# Editing a nanobody against an acylphosphatase-like protein

Our target was an acylphosphatase-like domain-containing protein from Bacteroidota.

The target sequence: MTTCSMITFHRATYDDGFGFACMQAAYKLGICGRMDYSPFQGVTILAEGEEDNLSAFIDWIIQHAGYINHFSNQQLNRQPFNYKEFDIYRHTA

The starting nanobody, numbered sequentially rather than by an antibody scheme: QVQLQESGGGLVQAGGSLRLSCAVSGITVSSYRTYWYRQAPGKQRELVAIILRSGSPKYADSAKGRFTISRDNTKNTVYLQMDNLKPEDTAVYYCNAQRVRDNYWGQGTQVTVSS

The predicted pose of the binder on its target:
Amino acid sequence: MTTCSMITFHRATYDDGFGFACMQAAYKLGICGRMDYSPFQGVTILAEGEEDNLSAFIDWIIQHAGYINHFSNQQLNRQPFNYKEFDIYRHTA
Amino acid sequence: QVQLQESGGGLVQAGGSLRLSCAVSGITVSSYRTYWYRQAPGKQRELVAIILRSGSPKYADSAKGRFTISRDNTKNTVYLQMDNLKPEDTAVYYCNAQRVRDNYWGQGTQVTVSS
């Protein structure tokens, strides 16, 4: 059963390889979606996959995101977006 | 039926310690991420600590070095040890157990730190 989450958090830097590591974690767990990163708005991930794997992906994010002060995870509406892969989108300020 | 019940709050002098408990029934707590949140009057609820399903703890800046989250799987209970308490730690403390589709809250326990 595919479930969907919106995960938000802040990072001090994006240039430390986190985006690539996050894509690798998503791949290993069968998670599809997108990461949107902005220097001032932080990171928003739309992620979908099997519930246990998505929960493991969220655990991975919490472990590797740094500080958790602004971390949130919200289950989205039941309809999956049907992403085919996990992609990263960088936005300028 | 899932129930999270916080206990261990109360009145304590600054510099003191309290241990909060979140006793969980209806689910196996180690299958969930468990969070401690707090909310002071007139402020937004803020995250204090997380214990991951693996048992790995994470802390917000306000808690680092003073608070310790832990879990006892045989008692199905999560704890928050709070040391060196300060008046700004005064709040209602809530435990929260989450999976992707599950989000369970306790009713909260009051912590009051007097100067």
């Amino acid at each position: 059963m595919t479930t969907c989450s919106m995960i938000t958090f802040h990072r001090a830097t994006y240039d430390d390889g986190f985006g690539f590591a996050c894509m690798q974690a998503a791949y290993k767990l069968g998670i599809c979606g997108r990461m949107d990163y902005s220097p001032f708005q932080g990171v928003t991930i739309l992620a979908e996959g099997e519930e246990d794997n998505l929960s493991a992906f969220i655990d991975w994010i919490i472990q590797h995101a740094g500080y958790i002060n602004h971390f949130s995870n919200q289950q989205l509406n039941r309809q999956p977006f049907n992403y085919k892969e996990f992609d990263i989108y960088r936005h300028t300020a | 039926q899932v129930q999270l019940q916080e206990s261990g709050g109360g009145l304590v002098q600054a510099g003191g310690s309290l241990r909060l408990s979140c006793a969980v029934s209806g689910i196996t707590v180690s299958s969930y991420r468990t969070y401690w949140y707090r909310q002071a009057p007139g402020k937004q609820r803020e995250l204090v600590a997380i214990i991951l399903r693996s048992g790995s703890p994470k802390y917000a800046d306000s808690a680092k070095g003073r608070f310790t989250i832990s879990r006892d799987n045989t008692k199905n209970t999560v704890y928050l040890q709070m040391d060196n308490l300060k008046p700004e730690d005064t709040a209602v403390y809530y435990c929260n157990a989450q999976r992707v589709r599950d989000n369970y809250w306790g009713q909260g326990t009051q912590v009051t730190v007097s100067s």

Every structure and outcome here came from computational prediction, and none was confirmed by experiment.

## Variant 1

We began with threonine in place of the binder's Ser31, and the design ranked about the same. Neither residue at this CDR1 position kept in contact with the target, so the extra methyl group probably had nothing to engage. The starting nanobody remained the parent sequence.

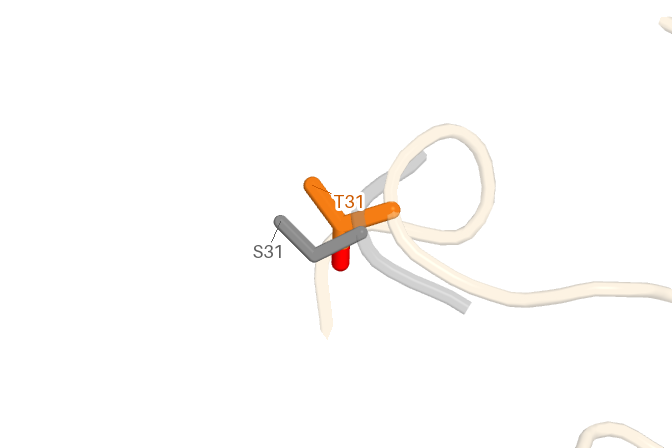
Threonine (orange) in place of Ser31 (gray), with no target residue (blue in other close-ups) near enough to draw. In every panel, a dashed line is a polar contact in that particular model; only those that persist from model to model count as bonds in the text.

## Variant 2

Next the binder received aspartate in place of Ser54 in CDR2, with glutamate in place of Gln98 and glycine in place of Asp102 in CDR3. It was a far better predicted binder.

Gln98 had only grazed the target's Asn73, whereas Glu98 hydrogen-bonded to it, a natural pairing of carboxylate and amide. Asp54 brushed the target's Gln63, where serine had made no lasting contact, and position 102 stayed unengaged. Elsewhere, the binder's Tyr35 settled against the target's Phe71. A closer fit along that target strand may explain the gain, though no single edit could be credited. All three entered the parent sequence.

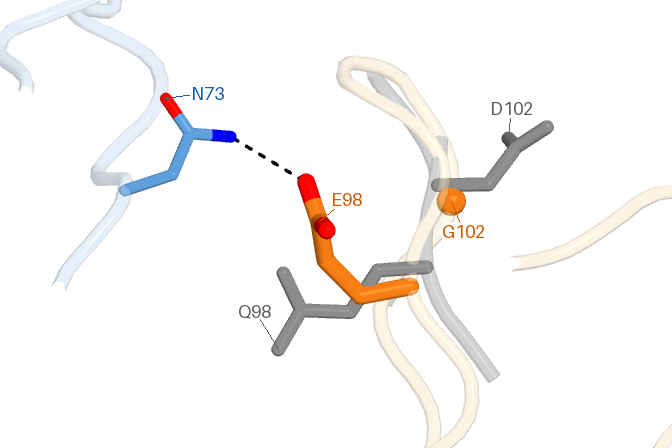
Glutamate in place of Gln98 and glycine in place of Asp102, with the target's Asn73.

## Variant 3

With isoleucine in place of Tyr35, tryptophan in place of Leu52 and tyrosine in place of Glu98, the binder ranked far lower. In the parent sequence, Tyr35 met the target's Phe71, Glu98 bonded to its Asn73, and Leu52 of CDR2 lay against its helix at Asp59, Ile62 and Gln63. The variant could not be placed reliably on the target, perhaps because the new rings crowded the interface, and it was dropped.

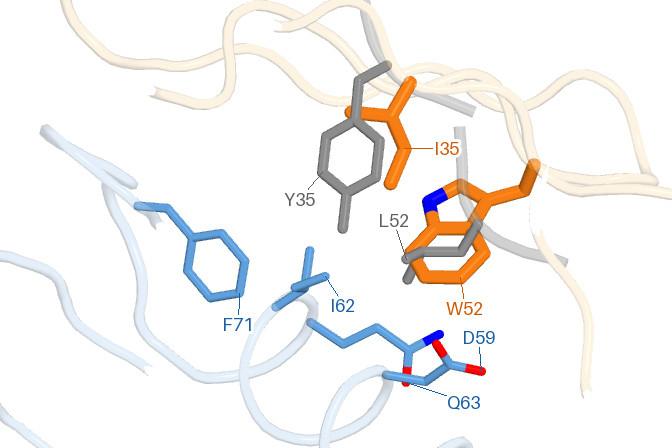
Tryptophan in place of Leu52 and isoleucine in place of Tyr35, with the target's Asp59, Ile62, Gln63 and Phe71.

## Variant 4

A binder with asparagine in place of Ile50, leucine in place of Tyr59 and lysine in place of Arg99 was strongly disfavored by the calculation. In CDR2, Ile50 had rested on the target's Ile62 and Ile68, and Tyr59 had skimmed the latter. In CDR3, Arg99 had formed a salt bridge with the target's Asp52. No dependable arrangement emerged, possibly because a polar amide suited those isoleucines poorly. The parent sequence stood.

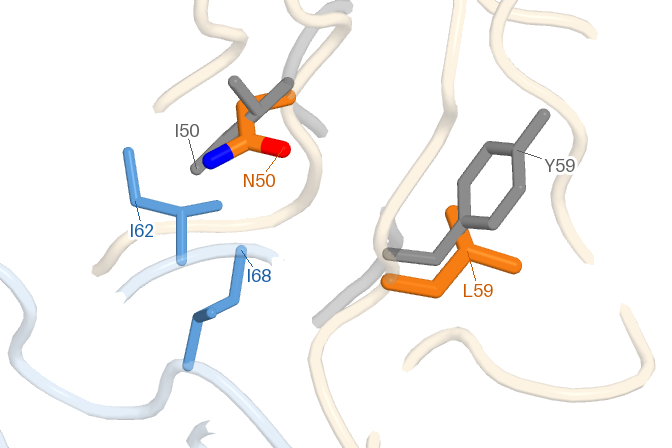
Asparagine in place of Ile50 and leucine in place of Tyr59, with the target's Ile62 and Ile68.

## Variant 5

Asparagine in place of Arg33, alone, made a much poorer predicted binder. Consider what this CDR1 arginine had done on the target's helix: it hydrogen-bonded to the side chain and backbone of Ser55, lay along Ile58 and Asp59, and formed a salt bridge with Asp59. Short, neutral asparagine presumably could not cover that ground. The binder's placement became uncertain, and arginine stayed.

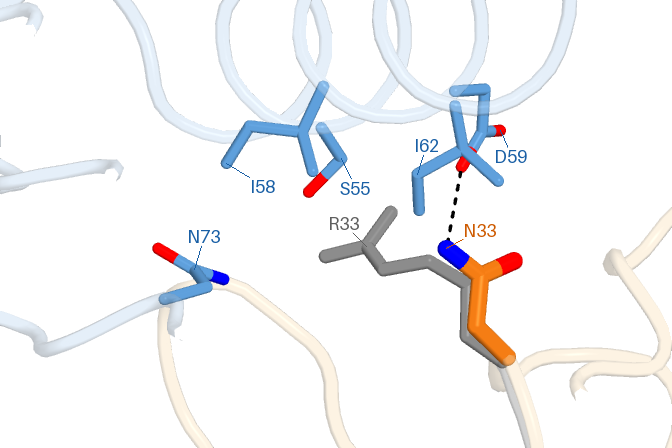
Asparagine in place of Arg33, with the target's Ser55, Ile58 and Asp59.

## Variant 6

With tyrosine in place of Val100 in CDR3, the nanobody was predicted to bind more weakly. Valine had nestled against the target's helical Leu54 and Ser55. Tyrosine instead met the target's Thr3, Glu51 and Gln75, with its backbone hydrogen-bonded to Gln75, while the binder's Arg101 lost touch with Thr3. A compact side chain apparently suited the helix better, and valine was retained.

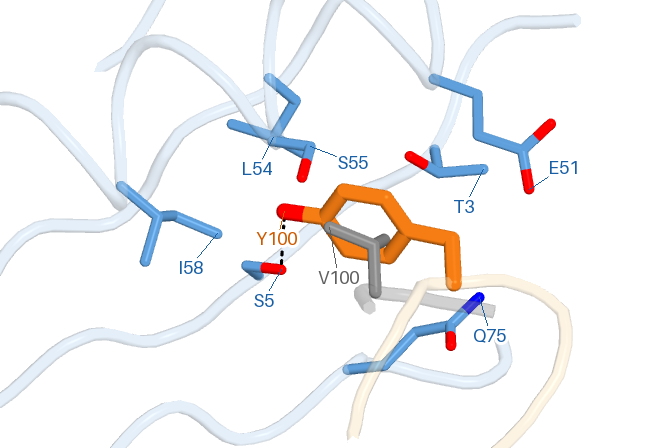
Tyrosine in place of Val100, with the target's Thr3, Glu51, Leu54, Ser55 and Gln75.

## Variant 7

The binder's CDR2 then took asparagine in place of Leu52, glutamate in place of Asp54 and valine in place of Ser56, and the variant ranked much lower. Asp54 and Ser56 had only brushed the target's Gln63, while Leu52 had covered its Asp59, Ile62 and Gln63. Losing that nonpolar cover was a plausible cause, but the modelled complex was too uncertain to tell. None of these edits was kept.

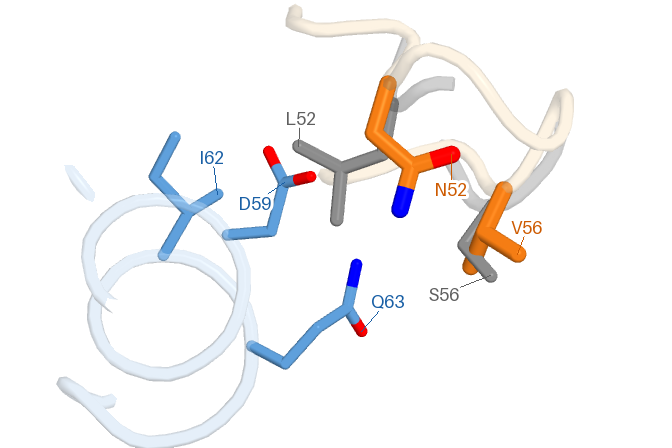
Asparagine in place of Leu52 and valine in place of Ser56, with the target's Asp59, Ile62 and Gln63.

## Variant 8

Proline in place of Arg53, in the binder's CDR2, was favored by the calculation. Arginine had leaned on the target's Ser55, hydrogen-bonded to it and formed a salt bridge with Asp59; proline kept only a glancing contact with Asp59. The contacts therefore did not explain the gain. Pro53 joined the parent sequence.

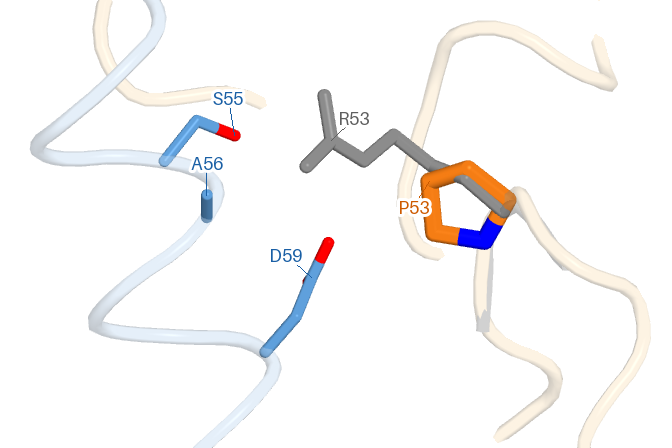
Proline in place of Arg53, with the target's Ser55, Ala56 and Asp59.

## Variant 9

Glycine in place of Arg33, threonine in place of Pro53 and isoleucine in place of Arg101 gave a far poorer predicted binder. Pro53 had hardly met the target, but Arg33 had paired with its Asp59, and Arg101 of CDR3 with its Glu51. Removing both positive charges from an acidic surface could explain why no convincing complex emerged. The variant was set aside.

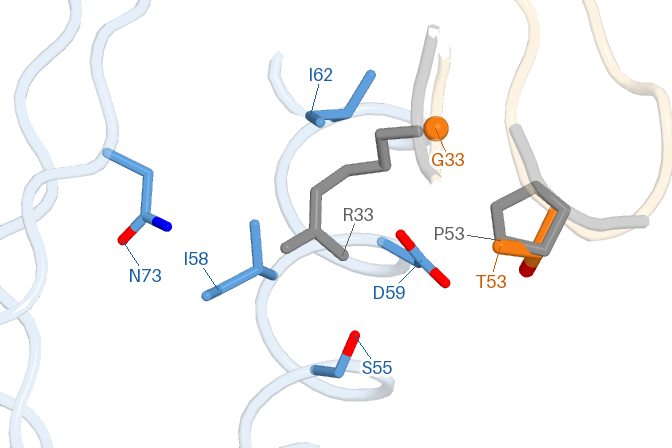
Glycine in place of Arg33 and threonine in place of Pro53, laid onto the earlier design's pose, with the target's Ser55, Ile58 and Asp59.

## Variant 10

Carrying histidine in place of Arg33, asparagine in place of Leu52 and leucine in place of Glu98, the nanobody was predicted to bind far more weakly. Arg33 and Leu52 had held the target's helix from Ser55 to Gln63, and Glu98 had bonded to its Asn73. The new contacts could not be read reliably, but histidine probably lacked arginine's reach and charge, and leucine's side chain offered no hydrogen bond. The parent sequence was unchanged.

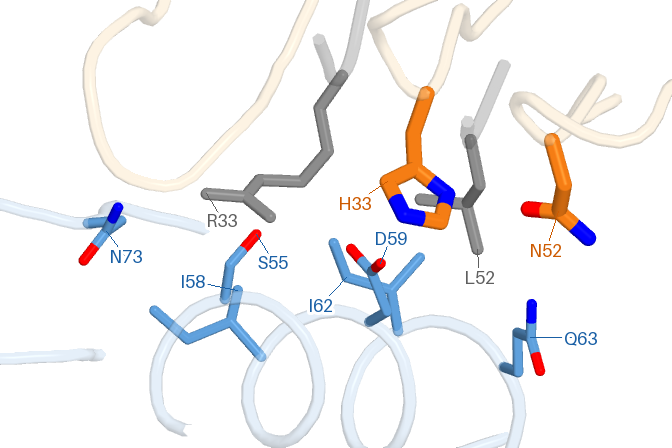
Histidine in place of Arg33 and asparagine in place of Leu52, with the target's Ser55, Asp59, Ile62 and Gln63.

## Variant 11

Tyrosine in place of the binder's Arg101 ranked lower. The ring still lay against the target's Glu51, but arginine's salt bridge to it was gone. A hydrogen bond gained between the binder's framework Asp61 and the target's Asn69 apparently did not compensate. This suggested that charge mattered here beyond simple contact, and Arg101 stayed.

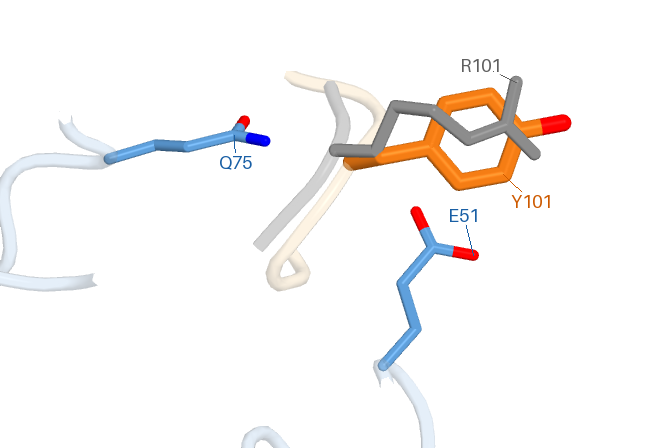
Tyrosine in place of Arg101, with the target's Glu51 and Gln75.

## Variant 12

The next binder combined leucine in place of Tyr35, glutamate in place of Ile50 and isoleucine in place of Leu52, and the calculation heavily disfavored it. Together, the original residues had covered the target's hydrophobic Phe71, Ile68 and Ile62. A carboxylate there would likely be costly to bury, although the other edits may have contributed. The variant found no trustworthy position and was discarded.

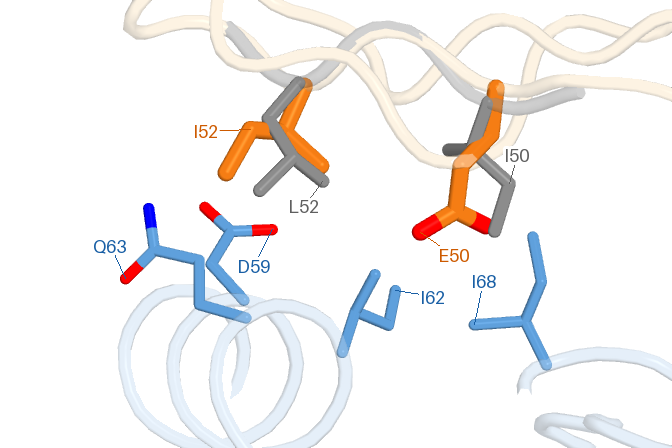
Isoleucine in place of Leu52 and glutamate in place of Ile50, laid onto the earlier design's pose, with the target's Asp59, Ile62, Gln63 and Ile68.

## Variant 13

Lysine in place of the binder's Pro53 left the ranking essentially unchanged. Where proline had just grazed the target's Asp59, lysine formed a salt bridge with it and a hydrogen bond to Ser55. The binder's Asp61 also gained a hydrogen bond to the target's Asn69. As with arginine earlier, polar contacts from position 53 brought no predicted advantage, perhaps because they merely replaced bonds to water. Proline remained.

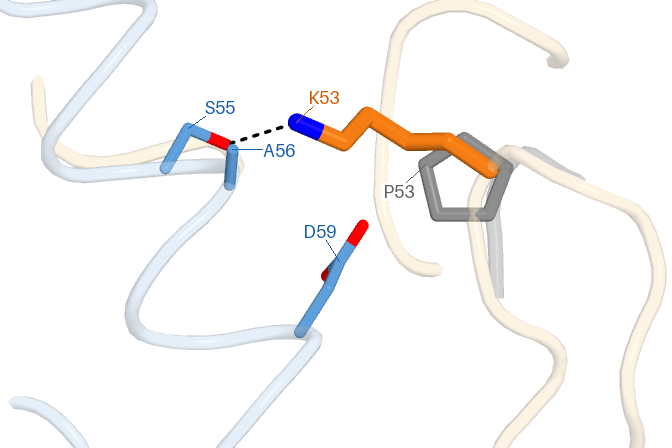
Lysine in place of Pro53, with the target's Ser55, Ala56 and Asp59.

## Variant 14

Tyrosine in place of Asp54 produced a poorer predicted binder. In the current parent sequence, this CDR2 aspartate hydrogen-bonded to the target's Gln63, whereas tyrosine found no lasting partner. A small hydrogen-bond acceptor seemed to suit that amide better than a bulky ring, and Asp54 was kept.

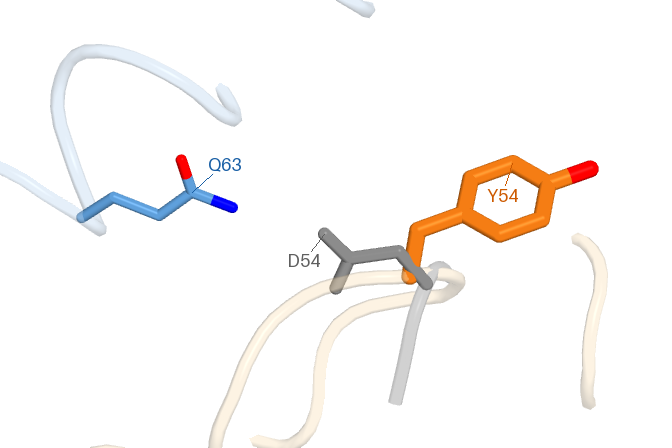
Tyrosine in place of Asp54, with the target's Gln63.

## Variant 15

With tyrosine in place of Arg33, glycine in place of Glu98 and methionine in place of Arg101, the binder ranked far below the parent sequence. The old side chains had supplied salt bridges to the target's Asp59 and Glu51 and hydrogen bonds to its Ser55 and Asn73. Their neutral replacements presumably could not sustain that network. The binding arrangement was left unresolved, and the edits went no further.

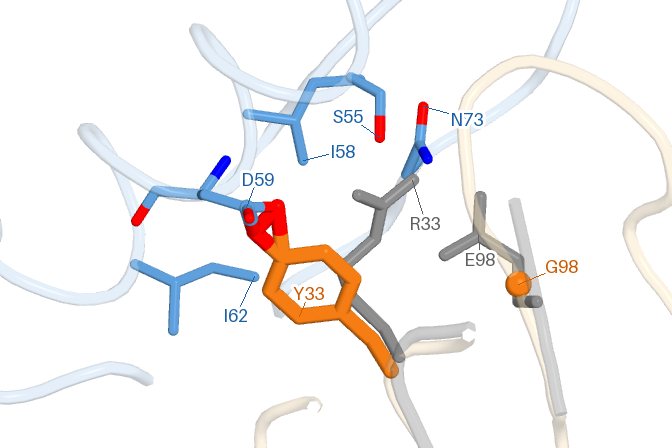
Tyrosine in place of Arg33 and glycine in place of Glu98, with the target's Ser55, Asp59 and Asn73.

## Variant 16

A nanobody with lysine in place of Arg33, serine in place of Lys58 and phenylalanine in place of Tyr59 was predicted to bind much more weakly. Lys58 of CDR2 had stretched across the target's Ile62, Gln63 and Ile68 and bonded to the Gln63 backbone, while Tyr59 had only skimmed Ile68. Serine was probably too short for that job, and Lys33 kept arginine's charge without the forked head that suited the target's Ser55 and Asp59. No clear placement emerged, and the parent sequence held.

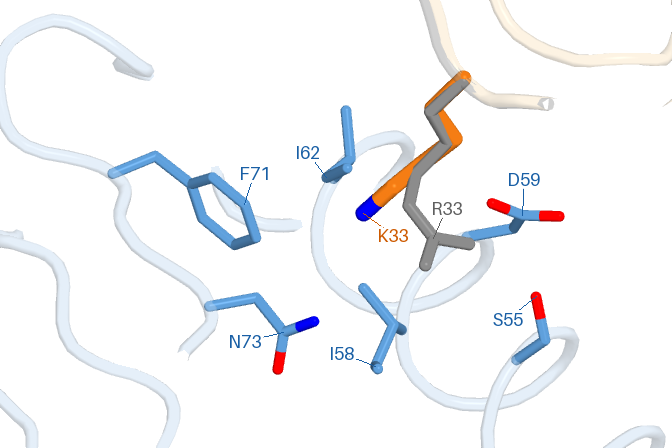
Lysine in place of Arg33, laid onto the earlier design's pose, with the target's Ser55, Ile58 and Asp59.

## Variant 17

Asparagine in place of Arg33, lysine in place of Leu52 and serine in place of Arg101 left the binder strongly disfavored by the calculation. The arginines had paired with the target's Asp59 and Glu51, and lysine now brought a charge where leucine had met its Ile62. The complex could not be modelled with confidence. Since Asn33 alone had been very damaging, this said little about the other edits, and none was adopted.

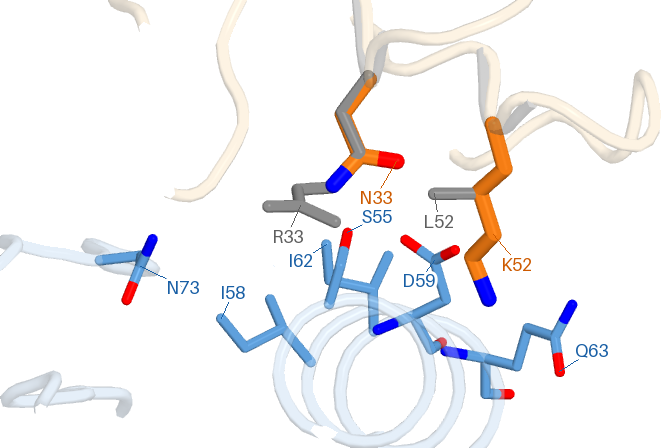
Asparagine in place of Arg33 and lysine in place of Leu52, with the target's Ser55, Asp59, Ile62 and Gln63.

## What the predictions favored

The best design was variant 8, a far better predicted binder than the starting nanobody. It carried proline in place of Arg53, aspartate in place of Ser54, glutamate in place of Gln98 and glycine in place of Asp102.

Its sequence: QVQLQESGGGLVQAGGSLRLSCAVSGITVSSYRTYWYRQAPGKQRELVAIILPDGSPKYADSAKGRFTISRDNTKNTVYLQMDNLKPEDTAVYYCNAERVRGNYWGQGTQVTVSS

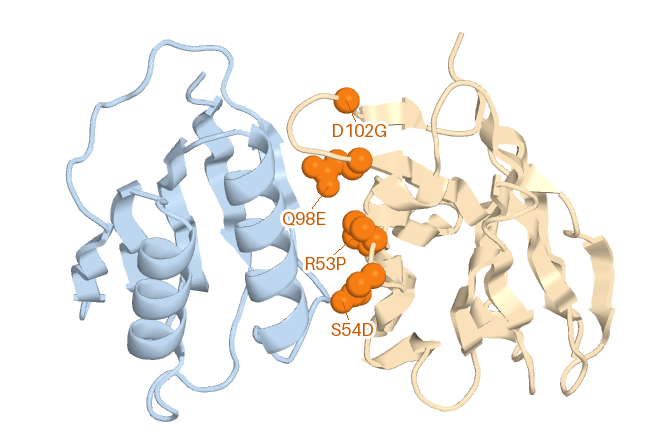
The whole final complex, with the target pale blue, the binder pale orange and the side chains that differ from the start as orange spheres.

So what did this target want? The predictions favored binder arginines facing its acidic helix: Arg33 at Ser55 and Asp59, and Arg101 at Glu51, each supported by a single edit. The binder's Arg99 paired with the target's Asp52 but was never tested alone. Single edits also favored compact Val100 and hydrogen-bonding Asp54 over tyrosine.

The preferred binder covered the target's Ile62, Ile68 and Phe71 with nonpolar surface from Tyr35, Leu47, Ile50, Leu52 and the long stem of Lys58, and offered Glu98 as an acceptor to the target's Asn73. The evidence here was less direct, because these positions changed only in combinations, and framework Leu47 never changed.

The calculation argued against replacing the binder's Arg33, putting tyrosine at 54, 100 or 101 and, more tentatively, making 50 or 52 polar. Nor did it reward every salt bridge: at binder position 53, a proline with hardly any target contact matched lysine and outranked arginine.